# Refining a minibinder against a Clostridium TetR-family regulator

The target is a TetR-family transcriptional regulator from Clostridium, and the sequence shown may cover just one of its domains. The binder is a helical miniprotein of 87 residues. All structures and binding outcomes here are computer predictions rather than measurements.

Target sequence: MVDITKGEKSKGRIIECAAELFLKNGYNNTGIKEILQETQLPKGSFYYHFKSKKDLAIEVADYYKSKIGSWILRISEDKTWNDFIDNLIEDIISDAKEGNYYGCPFATIASEMAFLDPEMVQSYSMPMMNLISVFSMVLEFSGISKEQVESDAKKAFALFEGYVMYYRVTKDIEILETLREQLKNIY

Starting binder sequence: HKSKKEKKREKRLRRLRYLSYRISIILSMMSPSGGKESEEDKKDKKEYEKLEKQLEKLEASDGDNKKEQKKLEKKMKKLIKKLMKRN

A model of the two together, with the target as the first chain:
């Protein structure tokens, strides 16, 4: 029996592993057994922490919300739109060159369950709205009028998700450079 | 039509509104889904509400209020640092 500290570390390892597998291989294609094998944890470890794969998926949404939220809020601080987009795309290209970029977890994972489980979809869709809010904040900081900002932010987010999905399918880093230019020209 | 002094006041207020918006987004993005709000989270939300109310008063004021605006900016930046460090 692991102590409480080891239990917390085991929960975190399961969440991180599942987060990557759900994004890389698909939620429906990822089993609990595969997660335990990948983390080298005992069979009982999953059910000690989670009642179901669905419960794990909700915690994975919180994991990505925290991780991506911290990152996006950090790279957007006191930046114009153009500088923010450069920071965003440069970080994504860096990960892509290392083979570590699999796309946007909120859109990718949510789209797989879009018509099957409303509660799981909501756990992933709410963070997407927060990301649009960050785009709005930076656009407004860059001088875009309050009346135009919502439209431009939604358009920019749609372009981002579309090009990132295009990258996910092709693995072509030049698509990410094209995205950079498209986002800089959003307005 | 707008004086140099009025333009500087508007720029400071715009920066304060940006910082307020940033705090609001941090509070929204960094809260756990479905979990109970911690006492620290409740305290930080109350602090934000106080800072937002102070900003609303400055936005409604006819005066320049440069000292109060800079003091409010310091408080907002301090809260942002606290929130980002916790995450």
């Amino acid at each position: 029996m692991v102590d409480i500290t080891k239990g917390e570390k085991s929960k975190g390892r399961i969440i991180e592993c599942a987060a990557e597998l759900f994004l890389k291989n698909g939620y429906n294609n990822t089993g609990i057994k595969e997660i335990l094998q990948e983390t080298q944890l005992p069979k009982g470890s999953f059910y000690y922490h989670f009642k179901s794969k669905k419960d794990l998926a909700i915690e994975v949404a919180d994991y990505y919300k925290s991780k991506i939220g911290s990152w996006i809020l950090r790279i957007s601080e006191d930046k114009t739109w153009n500088d923010f987009i450069d920071n965003l795309i440069e970080d994504i290209i860096s990960d892509a060159k290392e083979g570590n970029y699999y796309g946007c977890p909120f859109a990718t994972i949510a789209s797989e369950m879009a018509f099957l489980d409303p509660e799981m979809v909501q756990s992933y869709s709410m963070p997407m709205m927060n990301l649009i809010s960050v785009f709005s904040m930076v656009l407004e900081f860059s001088g875009i009028s309050k009346e135009q900002v919502e439209s431009d932010a939604k358009k920019a987010f749609a372009l981002f998700e579309g090009y990132v999905m295009y990258y996910r399918v092709t693995k072509d880093i030049e698509i990410l450079e094209t995205l950079r230019e498209q986002l800089k020209n959003i307005y | 039509h707008k004086s140099k002094k009025e333009k500087k006041r508007e720029k400071r207020l715009r920066r304060l509104r940006y910082l307020s918006y940033r705090i609001s987004i941090i509070l929204s993005m960094m809260s756990p889904s479905g979990g109970k709000e911690s006492e620290e989270d409740k305290k930080d939300k109350k602090e934000y509400e106080k800072l937002e109310k102070q900003l609303e008063k400055l936005e409604a004021s006819d005066g320049d209020n440069k000292k109060e605006q800079k003091k409010l900016e310091k408080k907002m930046k301090k809260l942002i640092k606290k929130l980002m460090k916790r995450n």

The binder lays its first helix across a mostly helical face of the target. Binder residues Y18, Y21, R22 and I25 gather around the target's M137, while I26, M29 and, from the third helix, M84 meet the target's L73. At one end, the binder's R15 and R22 form salt bridges with the target's D78 and E77. At the other, a binder loop hydrogen-bonds to the target's D62 and K65.

Each design adds one mutation to the template, meaning the best binder so far.

## 1. Y18→F

Next to the template, the Y18→F variant is predicted to bind the target less well. Tyrosine, in the first helix, hydrogen-bonds to the backbone of the target's D78 and rests against M137 and F141. Phenylalanine keeps only F141, and the binder's R22 also loses the target's M137. The missing hydroxyl probably anchors the ring, so Y18 stays.

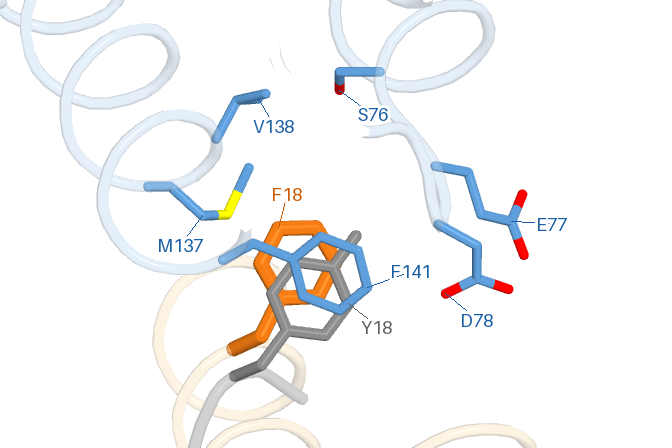
Y18→F near the target's D78, M137 and F141, with the old side chain gray, the new one orange and target residues blue. In every panel, a dashed line is a polar contact in that particular model; some don't hold up in repeat predictions, and the text doesn't count them.

## 2. R22→M

Modelled binding for R22→M shows a loss relative to the template. Arginine pairs with the target's E77, hydrogen-bonds to the L73 backbone and leans on M137. Uncharged methionine merely grazes M137, and the binder's I26 and M84 lose the target's L73. New contacts from binder R17 and Y21 to target E140 apparently cannot compensate, and R22 is kept.

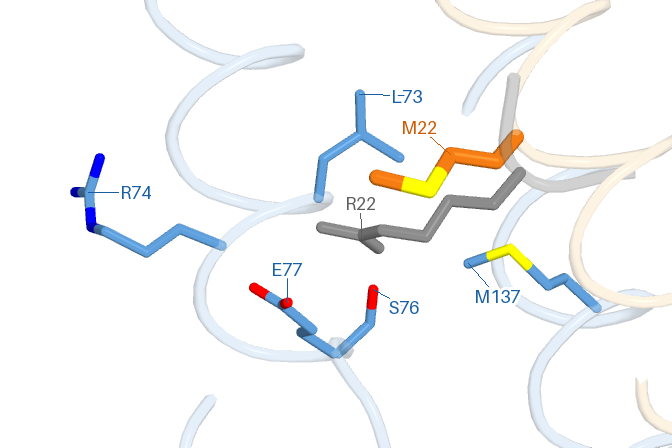
R22→M with the target's L73, E77 and M137.

## 3. Y21→Q

The predicted affinity conferred by Y21→Q exceeds that of the template. Tyrosine lies against the target's S136 and M137, whereas glutamine retains M137 and hydrogen-bonds to E140. That bond is not necessarily the cause, since shedding the bulky ring could itself help. Q21 enters the template.

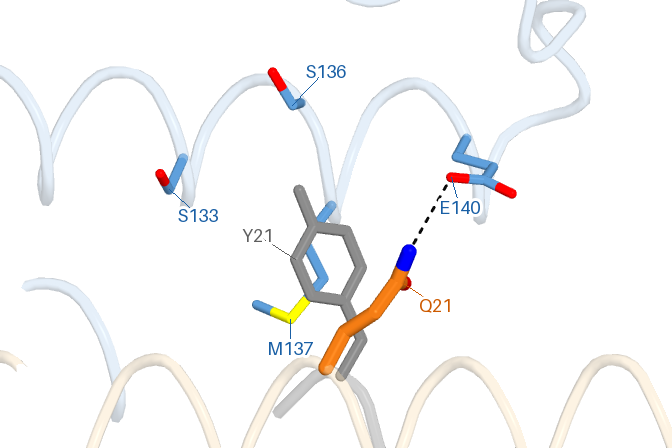
Y21→Q beside the target's S136, M137 and E140.

## 4. M29→F

Computed binding strength for M29→F is higher than for the template. Methionine, late in the first helix, touches the target's G69, L73 and N130. Phenylalanine keeps these and also reaches K65, I72, L131 and V134. Its broad ring probably fills a largely hydrophobic pocket between target helices, where G69, lacking a side chain, leaves room. Although the binder's S28 loses a hydrogen bond to the target's N130, F29 is carried forward.

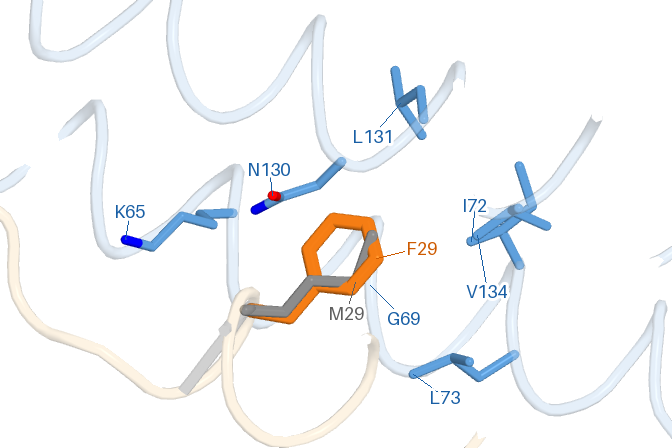
M29→F among the target's G69, I72, L73, L131 and V134.

## 5. N87→D

The N87→D variant is expected to bind as well as the template. The binder's C-terminal asparagine only brushes the target's S66 and S70, while aspartate settles against S70 and hydrogen-bonds to it. An exposed bond may gain little over bonding to water. The template is unchanged.

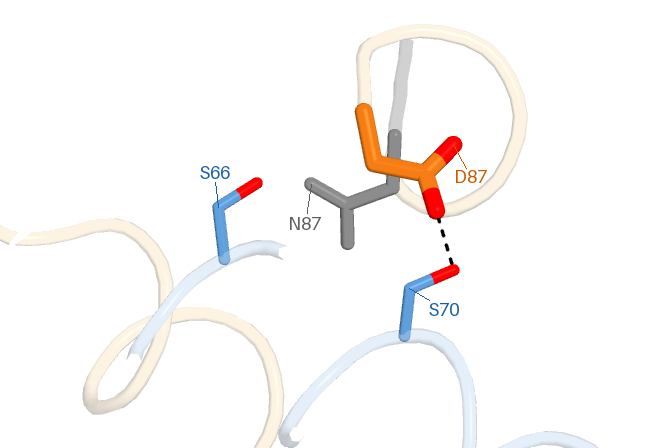
N87→D next to the target's S66 and S70.

## 6. P32→R

For P32→R, the binding prediction is parity with the template. Proline, in the loop after the first helix, scarcely meets the target's D62 and K65. Arginine lies against D62, and the binder's S31 gains a hydrogen bond to the target's K65. Despite their opposite charges, arginine and D62 show no salt bridge. P32 remains.

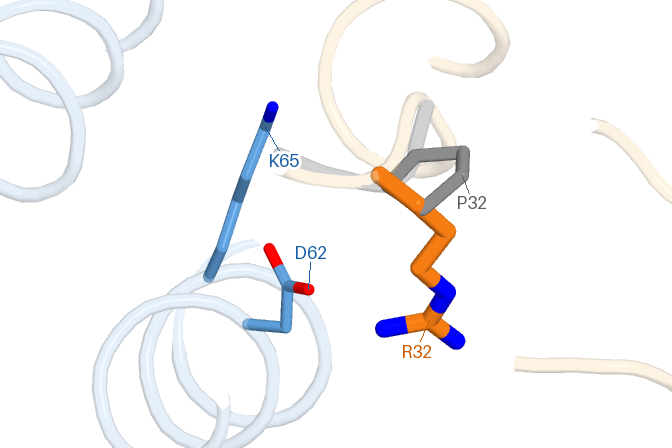
P32→R by the target's D62 and K65.

## 7. F29→A

The affinity predicted for F29→A trails that of the template. Alanine gives up the ring's contacts with the target's I72, L73, L131 and V134, and only skims K65, S66, G69 and N130. Binder S28 regains its hydrogen bond to target N130, and binder M30 meets target S70, but the emptied pocket likely costs more. F29 stays.

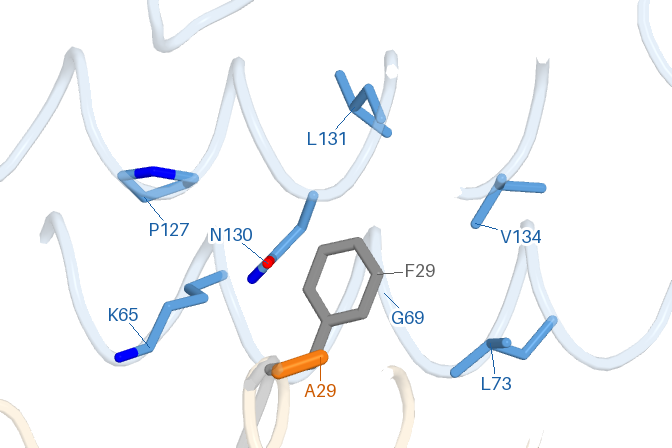
F29→A with the target's G69, L73, L131 and V134.

## 8. S31→I

Modelled binding strength for S31→I is level with the template. Both residues hydrogen-bond to the target's K65 through their own backbone, which may be why the side chain matters little at this loop position. Added hydrogen bonds from binder S28 and N87 to target N130 and S66, respectively, bring no clear benefit. Serine is retained.

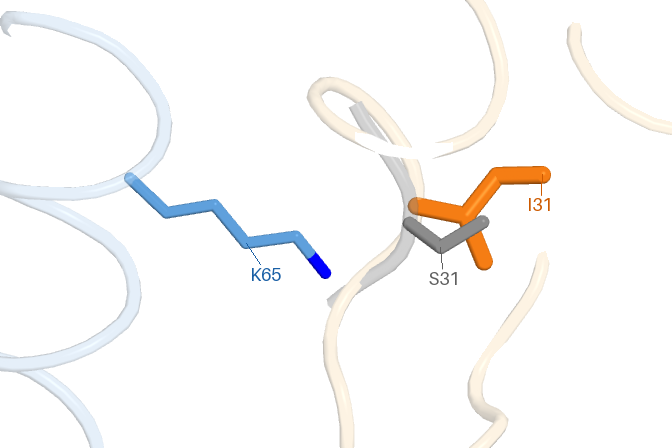
S31→I alongside the target's K65.

## 9. N87→M

Compared with the template, the N87→M variant is predicted to bind better. Where asparagine hardly reaches the target's S66 and S70, methionine stretches over S66, G69 and S70. These small residues plausibly offer a shallow surface that a long, flexible, nonpolar side chain covers better than asparagine or aspartate can. M87 joins the template.

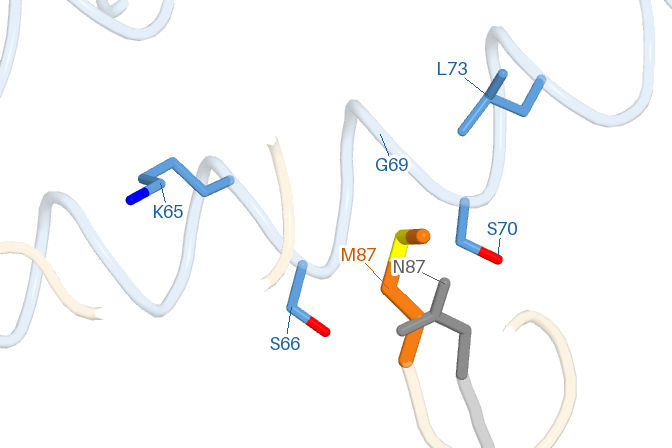
N87→M near the target's S66, G69 and S70.

## 10. F29→L

Computed binding for F29→L falls below that of the template. Leucine holds the target's K65, G69, L73 and N130 but misses I72, L131 and V134, much as the original methionine does. Hydrophobicity alone seems insufficient here without the ring's size and shape. F29 is kept.

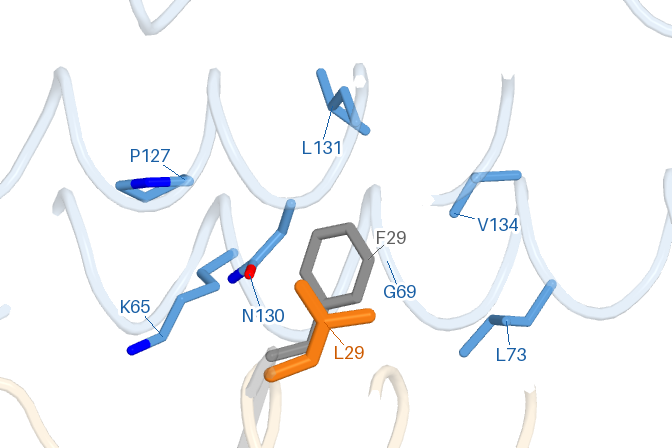
F29→L amid the target's K65, L73, N130 and V134.

## 11. G34→S

The expected affinity with G34→S matches that of the template. This loop glycine makes glancing contact with the target's I58, and serine makes similarly faint contact with D62. The position appears too peripheral for a small substitution to matter, and G34 remains.

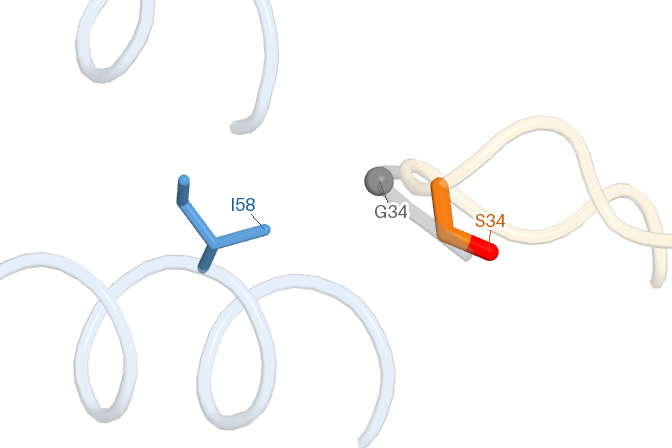
G34→S in the vicinity of the target's I58.

## 12. I26→G

Predicted binding strength for I26→G is on a par with the template. Isoleucine sits against the target's L73, which glycine hardly reaches. The binder's F29 also loses that leucine, while its M84 gains the target's R74. Removing a hydrophobic contact and putting glycine in a helix would usually carry a cost, so the contacts do not readily explain this tie. I26 stays.

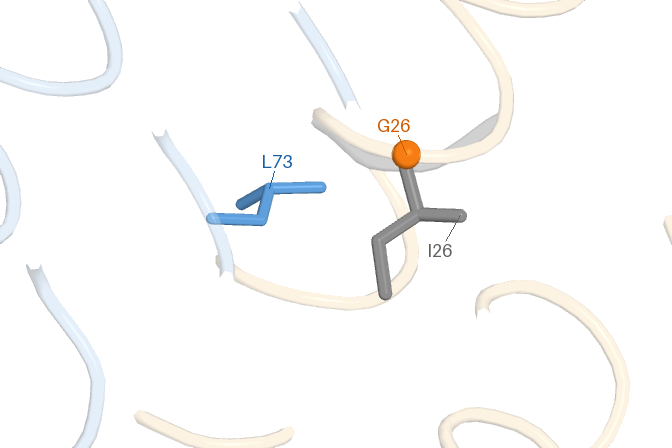
I26→G opposite the target's L73.

## 13. I26→N

The I26→N variant and the template are modelled as binding equally well. Asparagine preserves isoleucine's contact with the target's L73. The binder's R22 now also lies against L73 and hydrogen-bonds to the target's S76, and binder M84 meets target R74. Together with the glycine result, this suggests that position 26 needs no hydrophobic side chain. The template is unchanged.

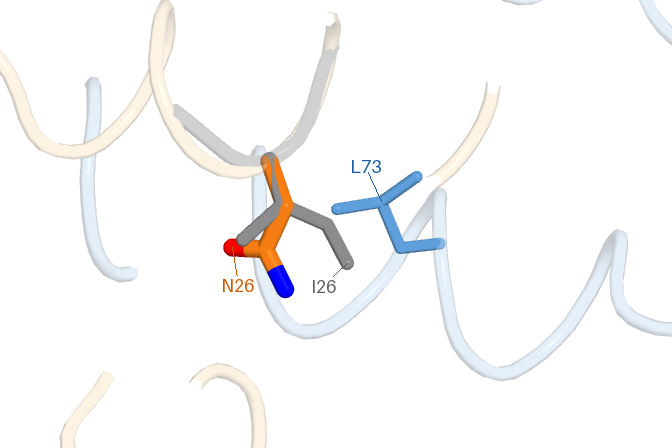
I26→N with the target's L73.

## 14. Q21→I

Predicted binding for Q21→I comes out even with the template. Isoleucine maintains glutamine's contact with the target's M137 but cannot hydrogen-bond to E140. That bond therefore looks dispensable, and the earlier gain may owe more to removing tyrosine. Q21 is retained.

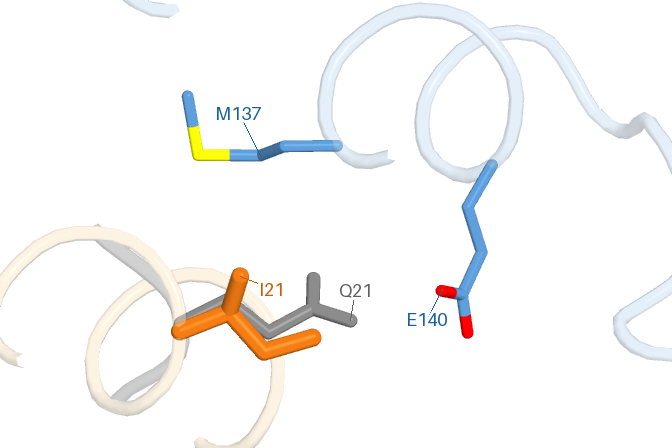
Q21→I near the target's M137 and E140.

## 15. I25→R

The computed affinity with I25→R is about equal to the template's. Arginine preserves isoleucine's contacts with the target's S133, V134 and M137, presumably through its aliphatic stem, and adds hydrogen bonds to N130. Meanwhile, the binder's F29 loses the target's I72, so gains and losses may cancel. I25 remains.

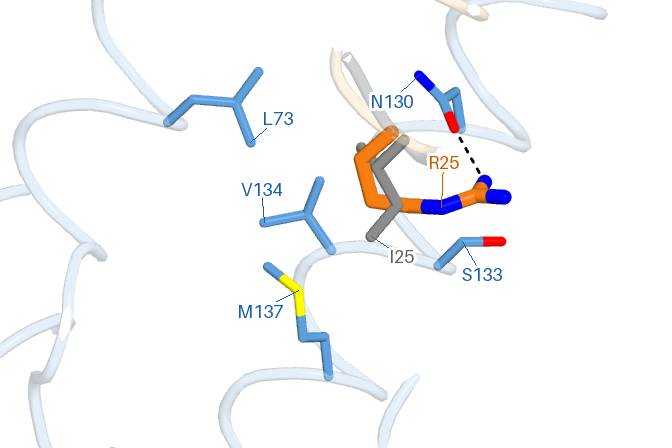
I25→R against the target's N130, S133, V134 and M137.

## 16. Q21→D

Binding strength for Q21→D is predicted to be level with the template. Aspartate loses glutamine's contact with the target's M137 and its hydrogen bond to E140, and instead places a negative charge near that glutamate. The contacts do not explain why this is tolerated, though the tie again suggests that glutamine's own interactions contribute little. Q21 stays.

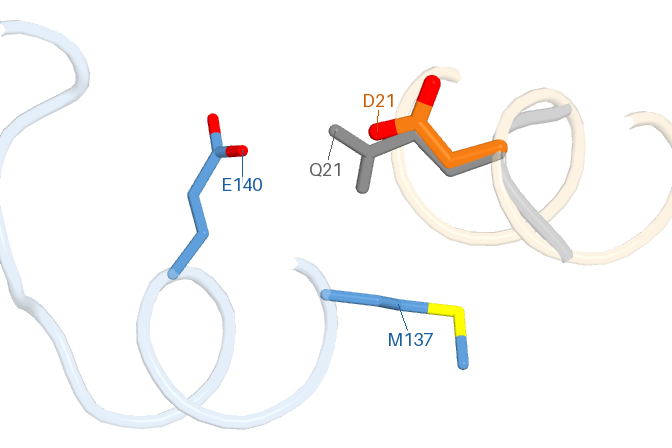
Q21→D beside the target's M137 and E140.

## The resulting binder

The best binder overall is design 9, which combines Y21→Q, M29→F and N87→M. It is predicted to bind far better than the starting design, and its interface is modelled with confidence.

Final binder sequence: HKSKKEKKREKRLRRLRYLSQRISIILSFMSPSGGKESEEDKKDKKEYEKLEKQLEKLEASDGDNKKEQKKLEKKMKKLIKKLMKRM

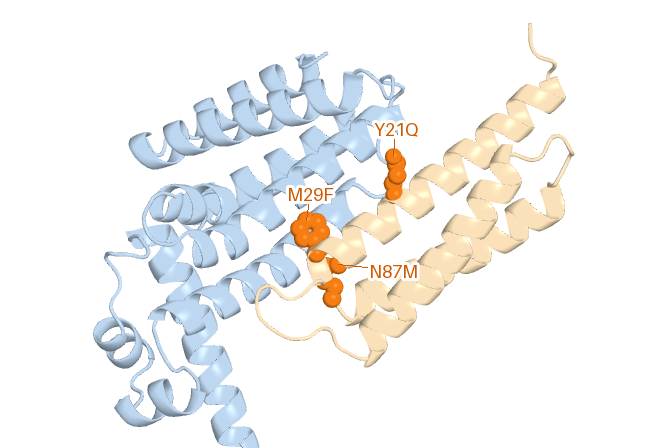
The final complex, with the target pale blue, the binder pale orange and side chains that differ from the start shown as orange spheres.

## What this target wants from a binder

The predictions favor a large aromatic side chain at binder position 29, filling the pocket lined by the target's G69, I72, L73, L131 and V134. Methionine, leucine and alanine all fall short of phenylalanine. They also favor methionine at position 87, spread over the target's S66, G69 and S70.

At the other end of the site, the predictions favor tyrosine at 18, hydrogen-bonding to the target's D78 backbone, and arginine at 22, paired with the target's E77. Substitutions that strip away these polar groups are best avoided. Position 21 does better without tyrosine, with glutamine, isoleucine and aspartate faring alike.

Binder positions 25, 26, 31, 32 and 34 tolerate the substitutions tried, and extra hydrogen bonds alone bring no clear predicted gain. Overall, the modelling favors preserving the polar anchors while filling the pocket and covering the surface beside it.